# Redesigning a minibinder against methionine sulfoxide reductase MsrA 1

The starting design was a 93-residue minibinder of strands and helices, directed at peptide methionine sulfoxide reductase MsrA 1.

Target: MELKIGSTEAPMEKATFGAGCFWGVEAAFRKVKGVVSTSVGYMGGHFPNPCYLDVLSRITGHAEVVQIEYDPQLVSYEDLLAVFWDIHDPTTLNRQGPDKGEQYRSVIFFHNEQQAEAAQQSKAKVQVSGRFELDIVTEIKHKSEYYLATEEHQQYFEKQAKR

Starting binder: QEELDGRILVREKKDEDGKIARIYIKLDEIKDNPDLDPAKIPVYVLIEGEEPEEYSANLLLKELIKESEEYMTEEQRKELEKIAKEKEEKLKQ

Co-folded model of the target and the binder:
């Protein structure tokens, strides 16, 4: 009987962020060493099982999000937060550049109390840093049901590059 | 008169409070704009009791066709399928 290597490893951790169009957000996080997988979807609203057009309606309350599975020995949640602040404008309510609507809002969905505390401290630090001219409007909320987007949205830019 | 304005209904949804949201597109804007990003199709959203808004969306034409099939005429669907095929062929160039 062979001993299985890796079967006793601690589980990976998860993080969930909304920072505008999830195609570019996913691409950015997939470049981070220690991120083992990503997916894109919807979170934060009250409608169950939304399709893409449902979310566009602005009545679902959902944000476009990237869910990240990461190895905490290779990358910290604080490192992921640093990436989050680097890749979008967190000062525009219910918008990200030309993409208007609640689905494009800046939001951190924390999975546990340690993440909630880290997110709050990170937001406060960025706010006082002078790095942005306007107030940080990022929501920090407990995670809720995650609805996976269709396969056409997953790793969108990587799939376009293979064409 | 949605077609006379050039807008086509592609989705209608009612929330728990009975508020209705409707999503429209304009085929001519998609067809006649060679610089239009096929992944950033303009949509027009009308929420009951609110002013109409236009905004860009990460709208994939395949997904649009699938999700809006019951709202479009056969002629509108075929036109959209033709546009999607043409945009896909252009991307291969």
């Amino acid at each position: 009987m062979e001993l299985k290597i890796g079967s006793t490893e601690a589980p990976m951790e998860k993080a969930t962020f909304g920072a505008g169009c999830f195609w570019g957000v996913e691409a950015a996080f997939r470049k981070v060493k220690g991120v083992v997988s990503t997916s894109v979807g919807y979170m934060g609203g009250h409608f169950p099982n939304p399709c893409y057009l449902d979310v566009l309606s602005r009545i679902t309350g959902h944000a476009e999000v990237v869910q990240i599975e990461y190895d905490p020995q290779l990358v910290s949640y604080e490192d992921l937060l640093a990436v989050f602040w680097d890749i979008h404008d967190p000062t525009t309510l219910n918008r990200q550049g030309p993409d208007k609507g609640e689905q494009y809002r800046s939001v951190i969905f924390f999975h546990n109390e340690q993440q909630a505390e880290a997110a709050q401290q990170s937001k406060a630090k960025v706010q006082v840093s002078g790095r942005f001219e306007l107030d940080i409007v990022t929501e920090i909320k407990h995670k809720s049901e995650y609805y996976l987007a269709t396969e056409e949205h997953q790793q969108y830019f990587e799939k376009q590059a293979k064409r | 008169q949605e077609e006379l304005d050039g807008r086509i209904l592609v989705r209608e949804k009612k929330d728990e409070d009975g508020k209705i949201a409707r999503i429209y597109i304009k085929l001519d804007e998609i067809k006649d704009n060679p610089d239009l990003d096929p992944a950033k199709i303009p949509v027009y959203v009308l929420i009951e009791g609110e002013e109409p808004e236009e905004y860009s969306a990460n709208l994939l034409l395949k997904e649009l066709i699938k999700e809006s099939e019951e709202y479009m005429t056969e002629e509108q669907r075929k036109e959209l399928e033709k546009i999607a095929k043409e945009k896909e062929e252009k991307l291969k160039q």

The binder's strands lay across the target's L53 to I59, a stretch running from a helix into a loop, with R11 and K13 forming salt bridges to the target's D54. A binder loop carrying N58, L59 and L60 met the target's W23 and Y52. In the binder's second helix, E63 and E67 supplied hydrogen bonds, and L64 rested on the target's L53.

All structures and effects on binding here are a model's informed guesses, not measurements. Each step was made on the best design so far, called the template, and compared with it.

## Step 1: L59V+E63K

L59V+E63K came out behind in the prediction, and the template stayed. In the binder's second helix, E63 had hydrogen-bonded to the target's T150 and H153. Lysine traded those bonds for a salt bridge with the target's E152. In the loop, V59 still touched the target's Y52 but lost the backbone hydrogen bond, while the binder's L60 slipped off the target's W23, E152 and H153. Either change could have been responsible.

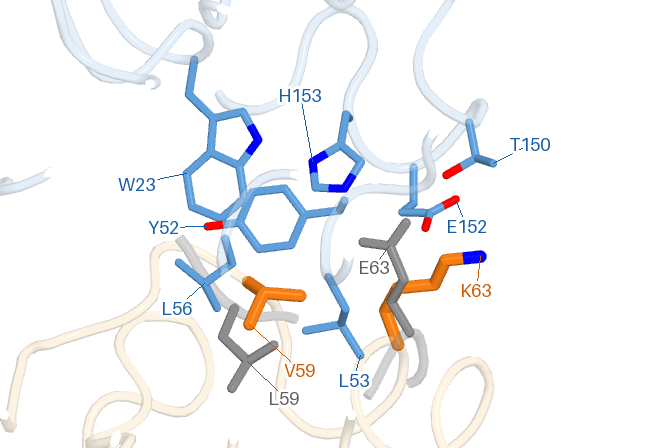
L59V+E63K near the target's Y52, T150, E152 and H153, with old side chains in gray, new ones in orange and target residues in blue. Dashes in these pictures mark polar contacts in a single prediction; the text goes by what most predictions agree on, which may be fewer bonds.

## Step 2: A21R+V43L

The predicted effect of A21R+V43L was negative, so neither was kept. On the second strand, arginine retained alanine's contact with the target's I59 and added a hydrogen bond to the backbone of the target's S57. On the third, leucine reached the target's L56, which valine had only grazed. The binder's L60 lost the target's H153, but the contacts gave no clear explanation.

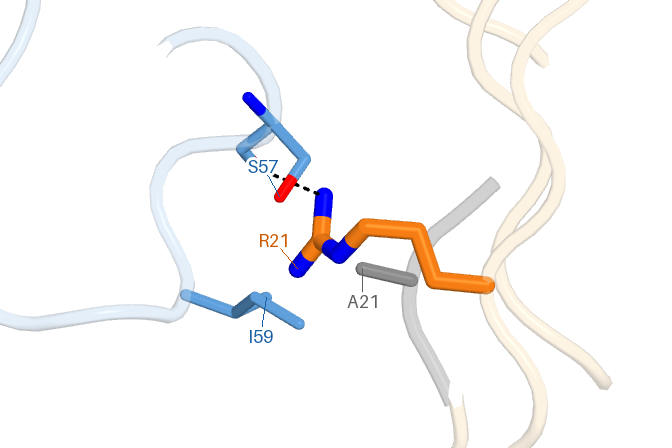
A21R beside the target's S57 and I59.

## Step 3: K40R

K40R left predicted binding about level, and the template kept its lysine. Both side chains formed a salt bridge from this binder loop to the target's D99, suggesting that either positive group could do the job.

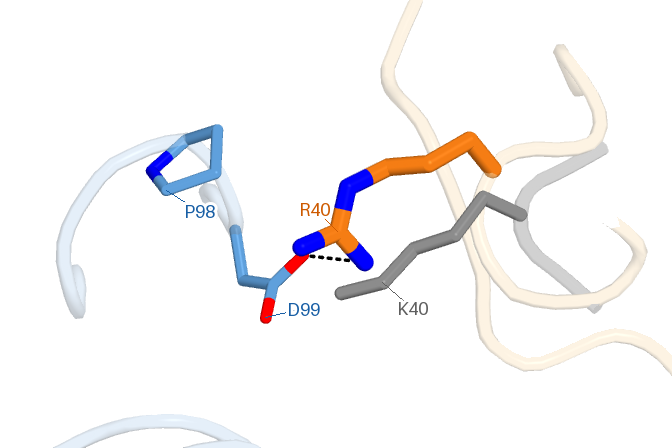
K40R with the target's P98 and D99.

## Step 4: R11M+E67D

R11M+E67D was expected to hurt and was dropped. Methionine on the first strand touched the target's L53 and S57 but could not replace arginine's salt bridge to D54. In the second helix, E67 had hydrogen-bonded to the backbone of the target's Y52 and L53. Aspartate, one carbon shorter, lost those bonds. Both changes removed polar links, so the cost could not be assigned to either.

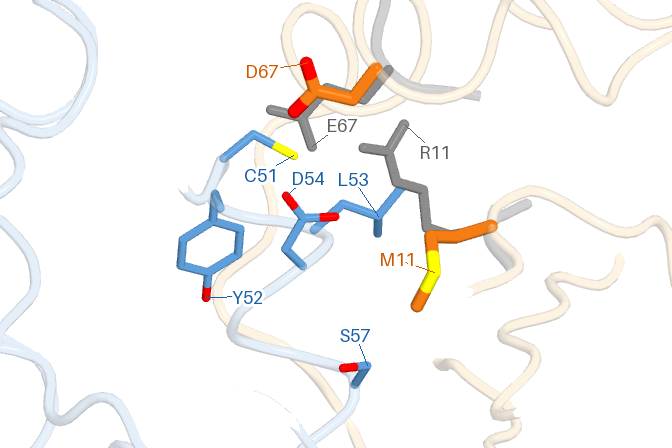
R11M+E67D around the target's C51, Y52, L53, D54 and S57.

## Step 5: N33H

N33H brought a predicted gain and entered the template. Neither residue at this binder loop position made steady contact with the target, and elsewhere the binder's N58 lost touch with the target's C21. The contacts did not explain the result.

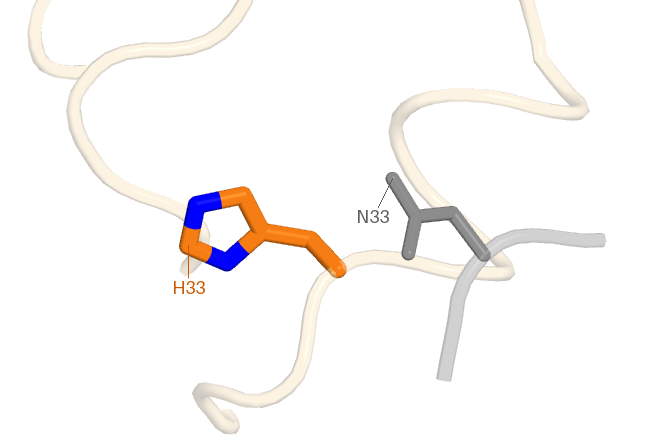
N33H, with the old binder laid onto the new pose and no target residue close enough to draw.

## Step 6: D15M

D15M was predicted to impair binding severely and was discarded. Methionine, like aspartate, leaned from the first strand onto the target's I59. However, the binder's I47 lost that same isoleucine, and its K13 no longer lay against the target's D54. A longer, greasier side chain might seem a natural partner for isoleucine, but here it may have unsettled its neighbors.

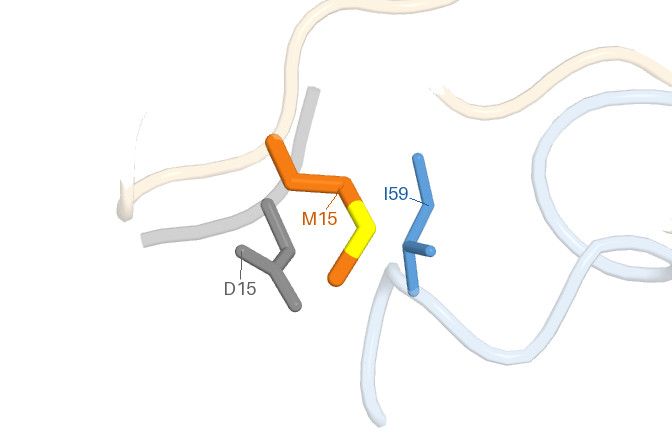
D15M next to the target's I59.

## Step 7: E63R

E63R came out far behind in the prediction, leaving the template as it was. Like lysine earlier, arginine paired with the target's E152 and gave up the hydrogen bonds to T150 and H153. The binder's L64 also lost the target's L53. This change was made alone, so it gave firmer evidence that glutamate's hydrogen-bond-accepting carboxylate suited the site better than a positive charge.

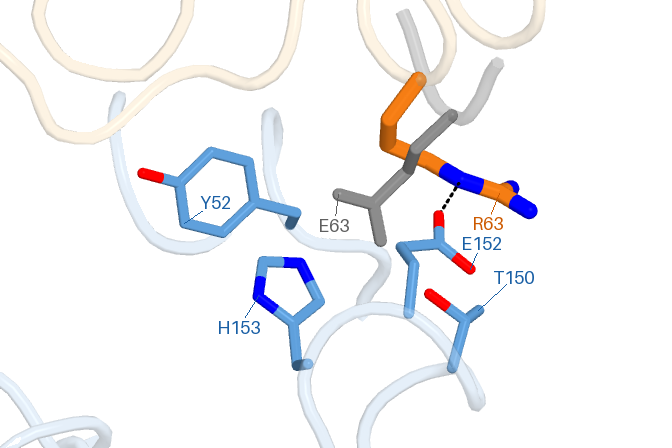
E63R among the target's Y52, T150, E152 and H153.

## Step 8: E67M+S68E

E67M+S68E produced a large predicted loss and was not carried forward. Methionine stayed against the target's C51 and L53 but could not reproduce glutamate's hydrogen bonds to the target backbone. Next along the helix, serine had brushed the target's L53, whereas E68 found no steady partner. The binder's K40 also lost its salt bridge. Both replacements of E67 thus broke the same hydrogen bonds, which suggested that they mattered, though neither was tested alone.

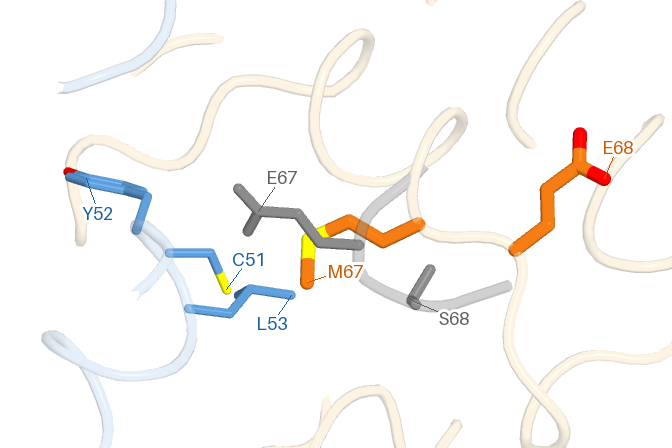
E67M+S68E by the target's C51, Y52 and L53.

## Step 9: A57P+L64P

The predicted effect of A57P+L64P was strongly negative, and the template stood. On the fourth strand, P57 kept alanine's contact with the target's L56. In the second helix, P64 scarcely reached the target's L53, where leucine had sat. The binder's E67 also lost its hydrogen bond to the backbone of the target's Y52. Proline lacks the amide hydrogen that strands and helices rely on, so either change may have distorted the binder.

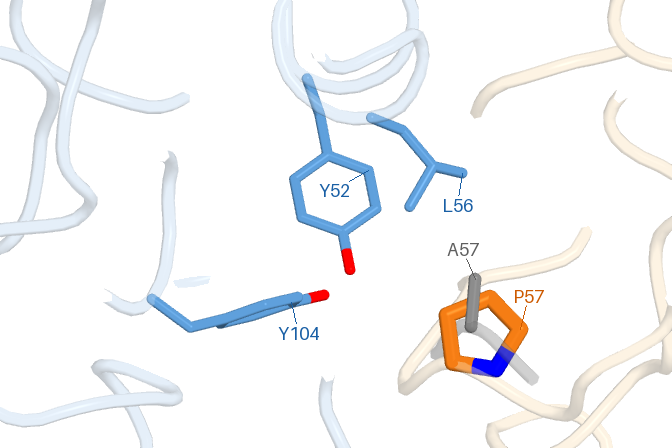
A57P near the target's Y52, L56 and Y104.

## Step 10: I23A

I23A was expected to hurt badly and was set aside. Isoleucine on the second strand had nestled against the target's L56 and S57, while alanine made no steady contact. The binder's E16 and I47 also let go of the target's H46 and I59, respectively. A lone methyl group probably left too little bulk to support this part of the interface.

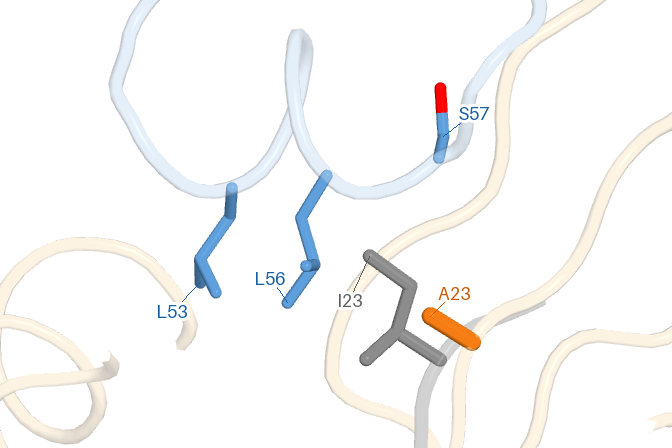
I23A facing the target's L53, L56 and S57.

## Step 11: P38K+L91K

P38K+L91K was predicted to improve binding, and both joined the template. Loop residue P38 had lacked a steady partner, but lysine lay against the target's W23, an aromatic ring that can suit its long chain and charge. The binder's V45 also gained the target's S57. In the third helix, L91 had made no steady contact, and K91 came near the target's R163, a pairing of like charges that would normally repel. Neither change could be credited alone.

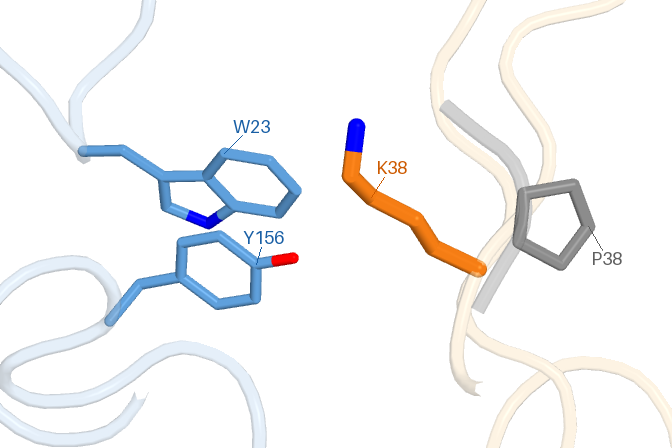
P38K with the target's W23 and Y156.

## Step 12: N58P

N58P led to a predicted loss, so asparagine stayed. Proline preserved this loop position's contact with the target's W23 and its backbone hydrogen bond to Y52. Elsewhere, the binder's K38 left the target's W23, and its D37 lost a salt bridge with the target's R163. A stiffer loop may have shifted how the binder sat.

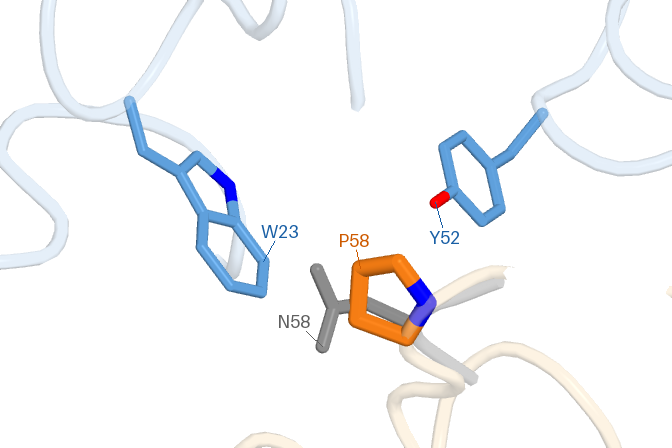
N58P by the target's W23 and Y52.

## Step 13: K13V

K13V came out ahead in the prediction and became part of the template. Lysine on the first strand had been touching the target's F47 and D54, though its original salt bridge was no longer seen. Valine kept both neighbors and added the target's S57 and I59. Compact, nonpolar and well suited to strands, it plausibly fitted better between phenylalanine and isoleucine. The gain came even though the binder's K38 lost the target's W23 and its Y55 lost a hydrogen bond to the backbone of the target's L56.

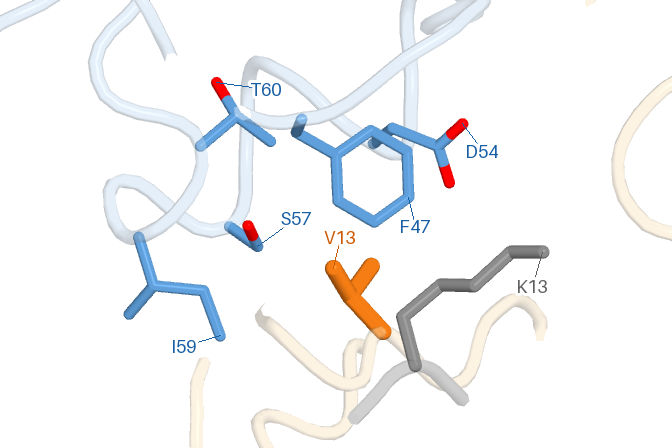
K13V among the target's F47, D54, S57, I59 and T60.

## Step 14: L60W

L60W was predicted to impair binding and was not adopted. The loop's leucine had fitted among the target's W23, E152, H153 and Y156. Tryptophan held only E152 and Y156, suggesting that its broad, rigid ring could not settle into the same space.

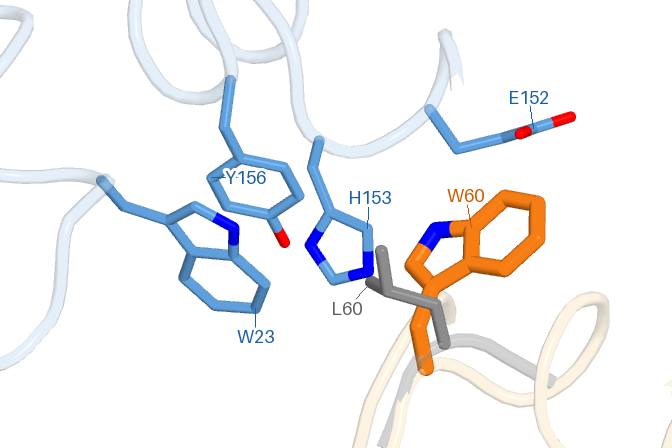
L60W against the target's W23, E152, H153 and Y156.

## Step 15: I23V

I23V made little difference in the prediction, and isoleucine remained. Valine kept the target's S57 while losing L53 and L56. Given the heavy predicted cost of alanine, this strand position seemed to need some branched bulk, but not all of isoleucine's reach.

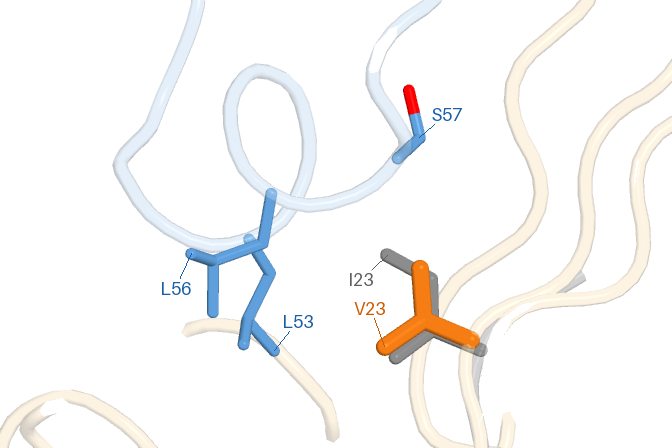
I23V opposite the target's L53, L56 and S57.

## The final design and what the target wants

The best design carried K13V+N33H+P38K+L91K. It came out far ahead of the start in the prediction, with a confidently modelled interface.

Final binder: QEELDGRILVREVKDEDGKIARIYIKLDEIKDHPDLDKAKIPVYVLIEGEEPEEYSANLLLKELIKESEEYMTEEQRKELEKIAKEKEEKKKQ

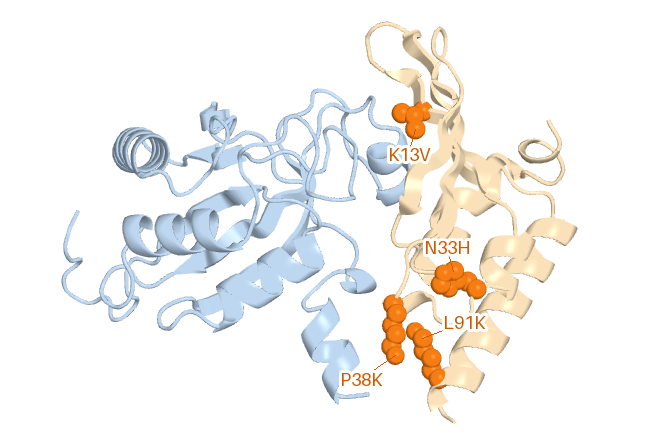
The whole final complex, with the target in pale blue, the binder in pale orange and side chains that differ from the start as orange spheres.

The predictions favored modest nonpolar side chains over the target's F47, L53, L56, S57 and I59: valine at binder position 13 and isoleucine or valine at 23. Among the target's W23, H153 and Y156, they preferred leucine to tryptophan at binder position 60.

They also favored keeping the polar anchors. The clearest was the binder's E63, bonded to the target's T150 and H153. The binder's E67, bonded to the target's Y52 and L53 backbone, and its R11, paired with the target's D54, looked useful but were only changed alongside other residues. Lysine or arginine served at binder position 40, opposite the target's D99. The binder's H33, K38 and K91 came with predicted gains, yet had no clear role in the final interface.

The changes to avoid, by these predictions, were a positive charge at binder position 63, alanine at 23, methionine at 15, proline at 58 and the pair of prolines at 57 and 64. An extra salt bridge or hydrogen bond did not by itself make a design better.